A tryptophan on a loop marks this site on an OmpR/PhoB-type domain-containing protein from Bacillales, with strands and arginine-bearing helices nearby. The binder is a nanobody. Every structure and binding outcome here is a prediction, with no laboratory measurement behind it.

Target sequence: MSALLRRRTPKSTIEVDGLLWDEDRFELTYGKHFIKLTPKEFLMVGHLMKNTNKVFTREQLIQLIWGFDSETEGRTIDSHVRNVREKIRQSGFPINDHFITVWGMGYKWIHEME

Starting nanobody: QVQLQESGGGLVQAGGSLRLSCTVSGRISRHEAIGWFRQAAGKGREFVAAMTSGGDNSYHTDSVKGRFTISKDSAKNTMYLQMNSLKPEDTAVYYCAHLREPTWDIRESDVDNWGQGTQVTVSS

A model of the two together, with the target as the first chain:
Amino acid sequence: MSALLRRRTPKSTIEVDGLLWDEDRFELTYGKHFIKLTPKEFLMVGHLMKNTNKVFTREQLIQLIWGFDSETEGRTIDSHVRNVREKIRQSGFPINDHFITVWGMGYKWIHEME
Amino acid sequence: QVQLQESGGGLVQAGGSLRLSCTVSGRISRHEAIGWFRQAAGKGREFVAAMTSGGDNSYHTDSVKGRFTISKDSAKNTMYLQMNSLKPEDTAVYYCAHLREPTWDIRESDVDNWGQGTQVTVSS
């Protein structure tokens, strides 16, 4: 049974392997743990989880999340990735198996079985 | 606890070749990486090349691209750095490095475990 079929609907909620991203509530949770992200970190995680297996270039992530007005933060996408990975790791979610670096291209989110 | 042991360093003439080996003990997941950094005398450690444990993604710094090749032998749990067309500026101590969470910008501070290093000396 493929997890890819279950929650790719237009609803504002995405769940991958127990990590729940809820746009309407602005909440990221793993089990009973609330994961506190900045608004931009929350949006980045949501974009990645909405598009599993798609590689986003660093430039695409900067444009999607920080836009034109993020000059001082634009070259720090890798630092934001490190921060997000750490915050999610603290909940016990196995972030190393989901939030993947693809050298030469960018970053992607995968489910555990890939 | 991951441990790394390098071998294969030595003295070689410019234009020559060496192959470095890094034997990995302990379990690492397929998305973690093993790579190589090098440190010339009086300099910081700089990234050379890395490969994911699963073998499906690798990256080489521009100054070694086309000359150095990272590869793995899964049966021996060993990573190799084949160094061809060696130049005097490749002279350095080469360190095997374990990256639990590799990022696109590979930094020395991202390394979780280091080997003890092996000297490579390229004479002009």

Numbering runs sequentially along each chain and follows no antibody scheme. At the start, binder residues A33, A50, N57, Y59, P102 and I106 gather around the tryptophan, target W103. In the nanobody's CDR3 loop, W104 lies against target R58, G106 and Y107, while T103, D105 and D110 make polar contacts with target R82. Each trial mutates the current lead, the best design so far, beginning with this one.

In trial 1, the predicted effect of Y59->F + D110->E is weaker binding. In CDR2, F59 gives up the tyrosine hydroxyl but still rests on target W103, and in CDR3 the longer E110 keeps the salt bridge to target R82. Binder T52 comes against the tryptophan too, but binder D105 loses its salt bridge to R82. Lengthening one acid may disturb its neighbours, although the two mutations cannot be judged separately.

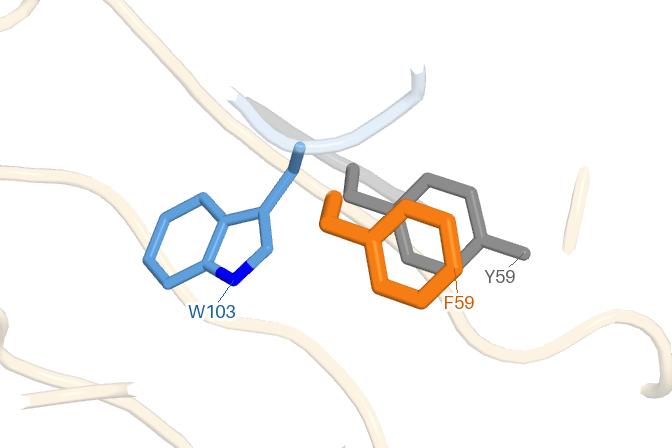
Y59->F beside target W103, with the old side chain in gray, the new one in orange and the target in blue. In every panel, a dashed line is a polar contact in that particular model; the text goes by what most predictions agree on, which may be fewer bonds.

Relative to the current lead, A50->W in trial 2 is predicted to weaken the association greatly. The small alanine in CDR2 touches target W103, and a second bulky ring plausibly has no room there. That remains an inference, because the variant cannot be placed reliably on the target.

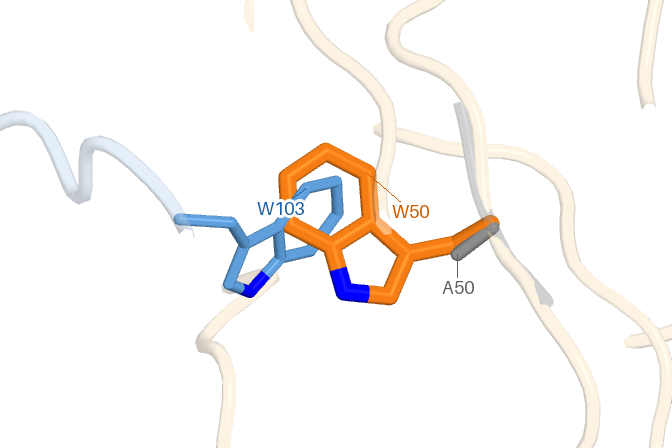
A50->W, laid onto the earlier design's pose, beside target W103.

Owing to Y59->F + R107->G, the modelled complex weakens in trial 3. F59 again stays against target W103. Glycine in CDR3 removes a positive charge close to target R82, which might seem helpful, but it also removes the side chain that leaned on that arginine. Binder D105 again loses its salt bridge. Since Y59->F appears in trial 1 as well, the missing hydroxyl could contribute to both losses.

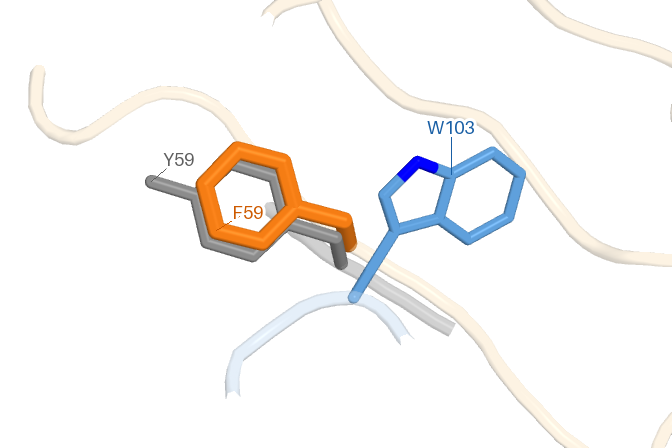
Y59->F next to target W103.

Trial 4, the variant S29->V + T103->M, gives a predicted loss of affinity. Position 29 in CDR1 only grazes the target with either side chain. In CDR3, methionine spreads over target V81, R82 and R85 but cannot reproduce threonine's hydrogen bond to R82, and neighbouring W104 loses its backbone hydrogen bond to target Y107. The added nonpolar contact apparently does not repay these losses.

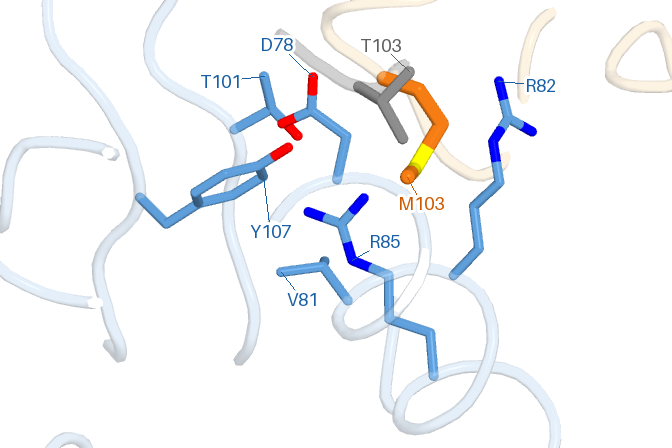
T103->M among target D78, V81, R82, R85 and Y107.

If the binder is given T103->D + W104->D, as in trial 5, it is predicted to bind far worse. Acids might look suited to target R82 and R58, which the original residues respectively touch. However, adjacent carboxylates are costly to strip of water, and target D78 is close enough that it might repel them. No dependable model of the complex emerges to test these explanations.

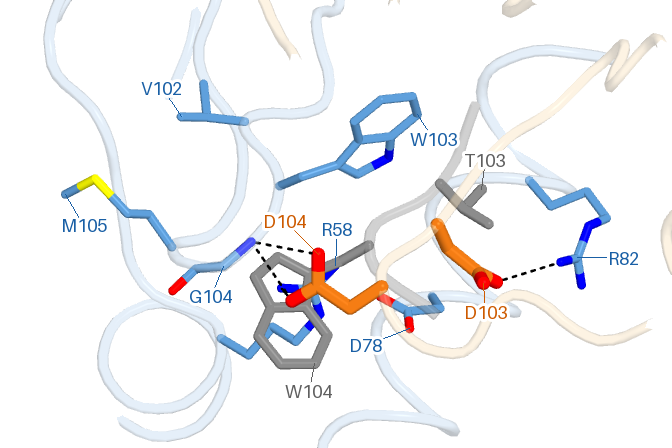
T103->D + W104->D with target R58, D78, R82 and W103.

The W104->R + R107->Y variant of trial 6 is expected to suffer a large loss of affinity. R104 lies along target G104 to Y107 and hydrogen-bonds to the backbone there, but brings a positive charge close to target R58. The new tyrosine meets target R75 in place of R82, and binder N57 loses its hydrogen bond to the backbone of target W103. Charge repulsion is a plausible contributor, though neither mutation is isolated.

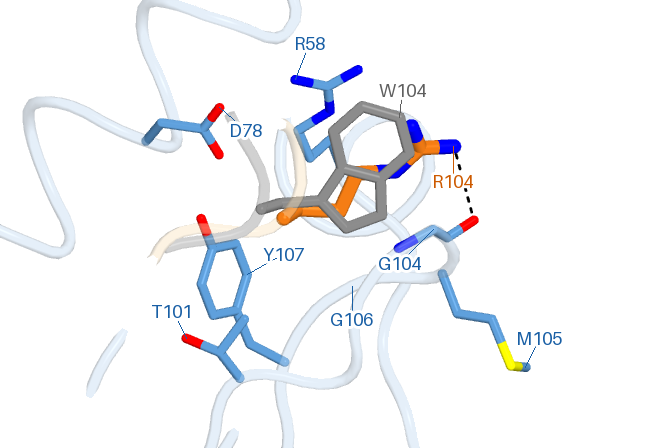
W104->R with target R58 and the stretch from G104 to Y107.

In trial 7, the expected effect of W104->F is that binding gets neither stronger nor weaker. Phenylalanine keeps the contacts with target R58, G106 and Y107 and adds target T101 and W103, while the backbone hydrogen bond to Y107 and the salt bridge from binder D105 disappear. The site thus seems not to need tryptophan's double ring. With no clear gain, the mutation is not carried forward.

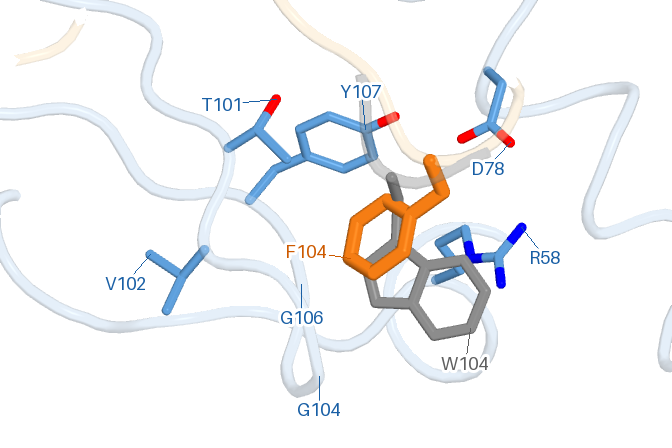
W104->F among target R58, T101, G106 and Y107.

Relative to the current lead, W104->D alone weakens the predicted association in trial 8. Aspartate forms a salt bridge with target R58 and keeps the backbone hydrogen bond to target Y107. It no longer covers target G106, however, and binder N57 shifts its hydrogen bond from the backbone of target W103 to that of T101. Nonpolar coverage appears to be worth more here than a complementary charge.

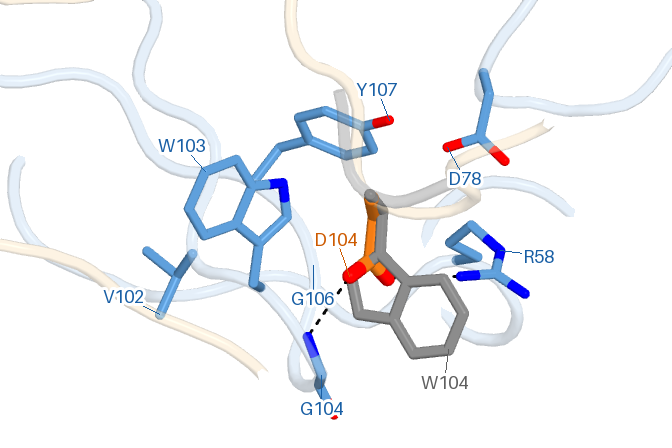
W104->D with target R58, W103, G104, G106 and Y107.

With I106->T in trial 9, the modelled complex holds about as well as before. This CDR3 position exchanges a nonpolar contact with target W103 for a hydrogen bond to it, and binder T103 moves its hydrogen bond from target R82 to R85. Tryptophan offers both a nonpolar face and a polar NH, so an even trade is chemically reasonable. The current lead keeps I106.

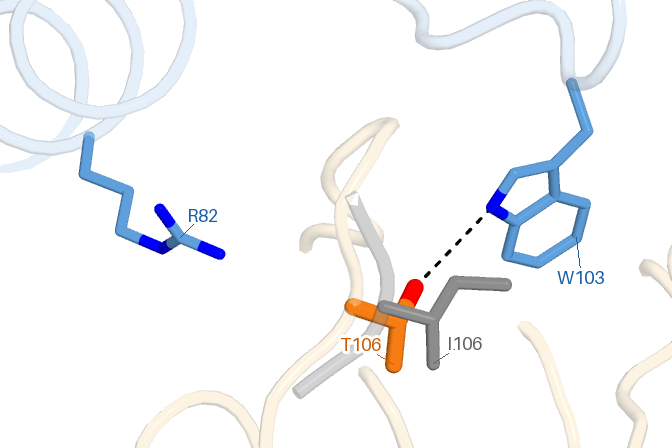
I106->T beside target R82 and W103.

Trial 10, the variant T103->I + I106->L, comes with a predicted drop in affinity. L106 still touches target W103. I103 keeps its backbone hydrogen bond to that tryptophan but, lacking a hydroxyl, leaves target R82 and sits against the charged target D78. As in trial 4, losing threonine's polar contact is a plausible cost, though binder N57 also lets go of the W103 backbone.

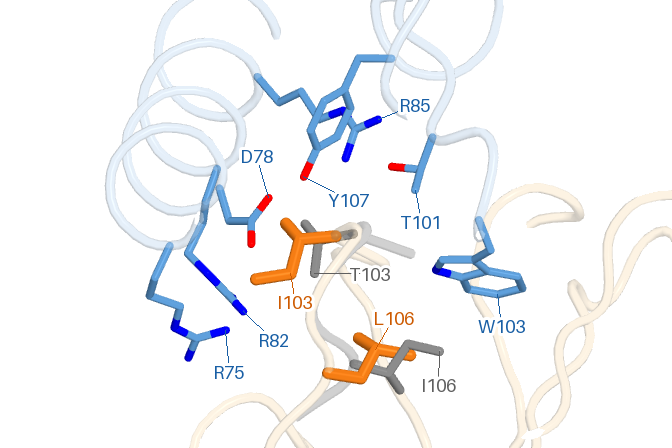
T103->I + I106->L with target D78, R82, R85 and W103.

If the binder is given I106->F + D110->E, as in trial 11, it is expected to bind worse. Both positions keep their partners, target W103 and R82 respectively, so their own contacts do not explain the result. The cause may be a shift elsewhere in CDR3, where W104 loses its backbone hydrogen bond to target Y107 and D105 withdraws from target D78.

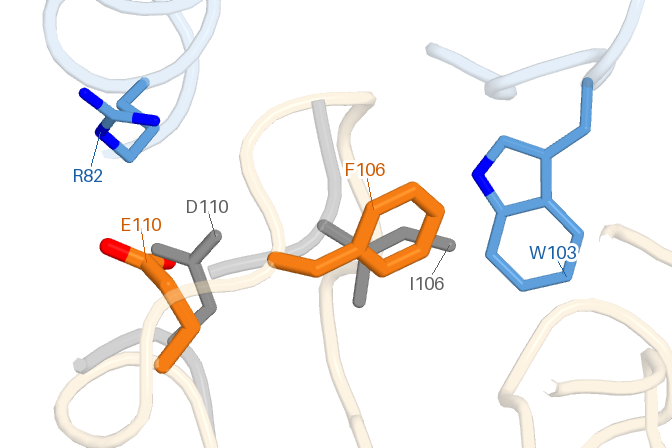
I106->F + D110->E beside target W103 and R82.

The T52->W + P102->L variant of trial 12 is predicted to lose a great deal of affinity. In the current lead, T52 in CDR2 just brushes target W103, while P102 in CDR3 rests on it and makes backbone hydrogen bonds to target R85 and T101. Removing proline may loosen the loop, and adding tryptophan may crowd the site. The variant has no trustworthy bound arrangement, so both ideas remain conjecture.

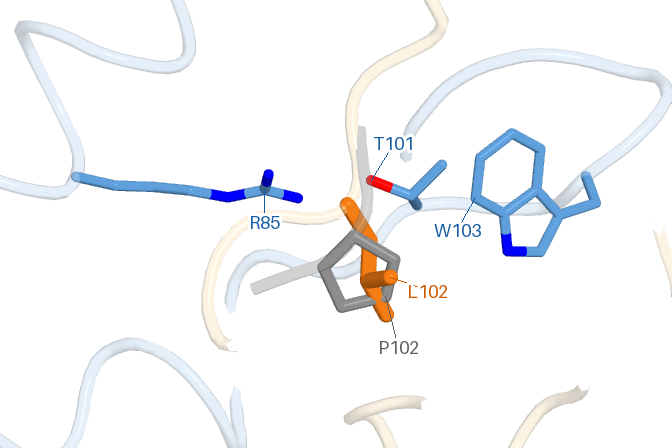
P102->L with target R85, T101 and W103.

In trial 13, the predicted effect of W104->L is stronger binding. Like phenylalanine, leucine contacts target R58, T101, W103, G106 and Y107, but it also preserves the backbone hydrogen bond to Y107. Binder E101 gains a backbone hydrogen bond to target R85. A compact, branched side chain seems to fill this space without disturbing the main chain or introducing a charge. The variant becomes the current lead.

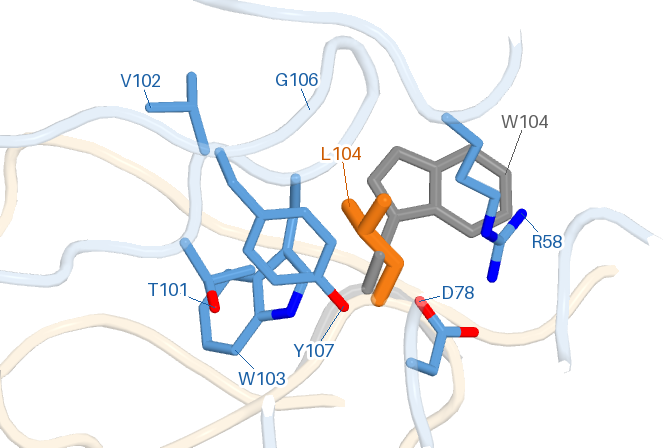
W104->L among target R58, T101, W103, G106 and Y107.

Relative to this new lead, N57->I in trial 14 weakens the computed association. Isoleucine in CDR2 touches target V102 and W103, but it cannot make asparagine's hydrogen bond to the W103 backbone. With no other mutation involved, that bond is the most probable explanation.

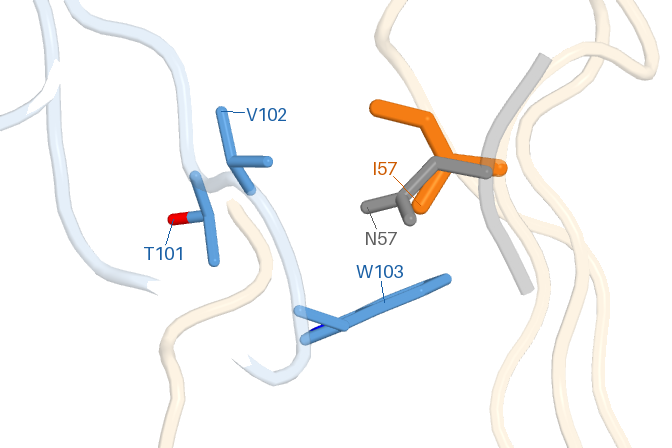
N57->I beside target T101, V102 and W103.

Owing to S58->V + T103->V, the modelled complex weakens sharply in trial 15. Position 58 in CDR2 hardly reaches target W103 before or after. Valine has nearly the shape of threonine, with a methyl in place of the hydroxyl, yet V103 leaves target R82 for D78, much as isoleucine does. Binder N57 also loses its bond to the W103 backbone. The hydroxyl again looks important, although T103 is never mutated alone.

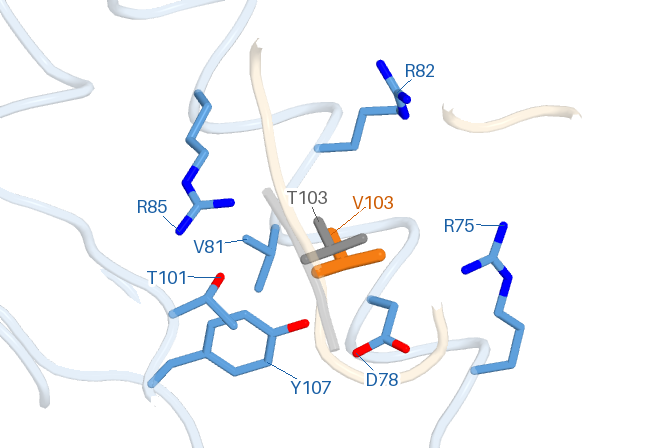
T103->V among target D78, V81, R82 and R85.

Trial 16, the variant A50->I + E101->A, gives a predicted gain in affinity. I50 offers target W103 more nonpolar surface than alanine, with less bulk than the tryptophan of trial 2. In CDR3, A101 gives up the salt bridge to target R89 and the close contacts with target R85 and N96, yet keeps its backbone hydrogen bond to R85. Binder T103 now touches target Y107, and binder R100 no longer sits near the like-charged R89. Either mutation could account for the gain, and both are carried forward.

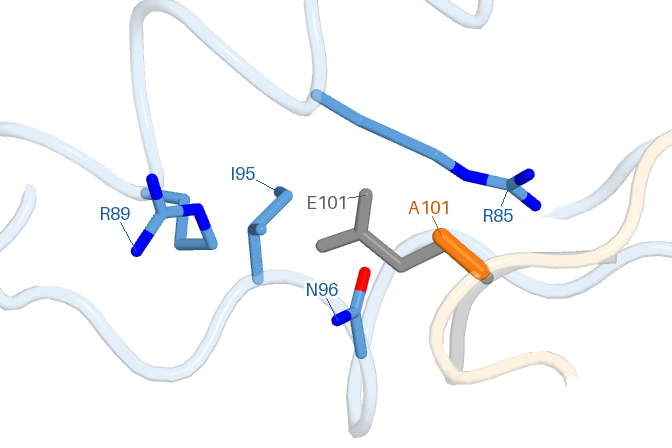
E101->A with target R85, R89, I95 and N96.

The best design overall is therefore A50->I + E101->A + W104->L. It is predicted to bind far better than the starting nanobody, and its interface is modelled with confidence.

Final nanobody: QVQLQESGGGLVQAGGSLRLSCTVSGRISRHEAIGWFRQAAGKGREFVAIMTSGGDNSYHTDSVKGRFTISKDSAKNTMYLQMNSLKPEDTAVYYCAHLRAPTLDIRESDVDNWGQGTQVTVSS

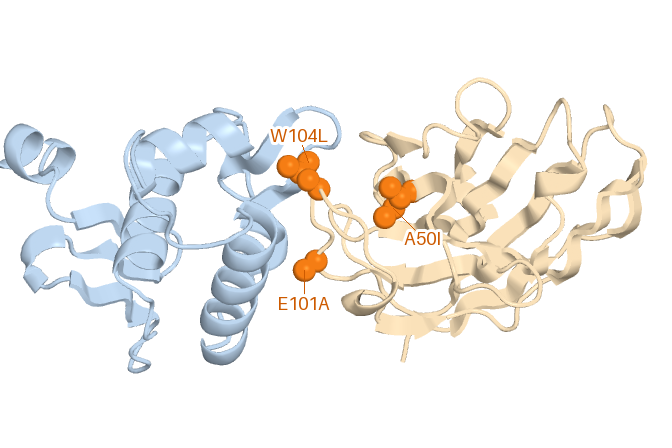
The whole final complex, with the target in pale blue, the binder in pale orange and the side chains of A50->I + E101->A + W104->L as orange spheres.

The predictions favor a binder that surrounds target W103 closely, using A33, I50, T52, N57, Y59, P102, L104 and I106. A medium-sized nonpolar side chain suits binder position 50, and position 106 accepts threonine as well as isoleucine. At binder position 104, against target R58, G106 and Y107, leucine does best, aromatic rings are tolerated and charged residues fare poorly.

Around this core, the favored designs keep specific polar contacts: N57 to the backbone of target W103, the T103 hydroxyl and the acids D105 and D110 to target R82, and the CDR3 backbone to target R85, T101, W103 and Y107. The salt bridge from binder position 101 appears dispensable. The predictions argue against tryptophan at binder position 50, a charge at 104 and a nonpolar replacement for N57. On the less direct evidence of paired mutations, they also discourage replacing binder P102 or T103, removing the Y59 hydroxyl and lengthening D110.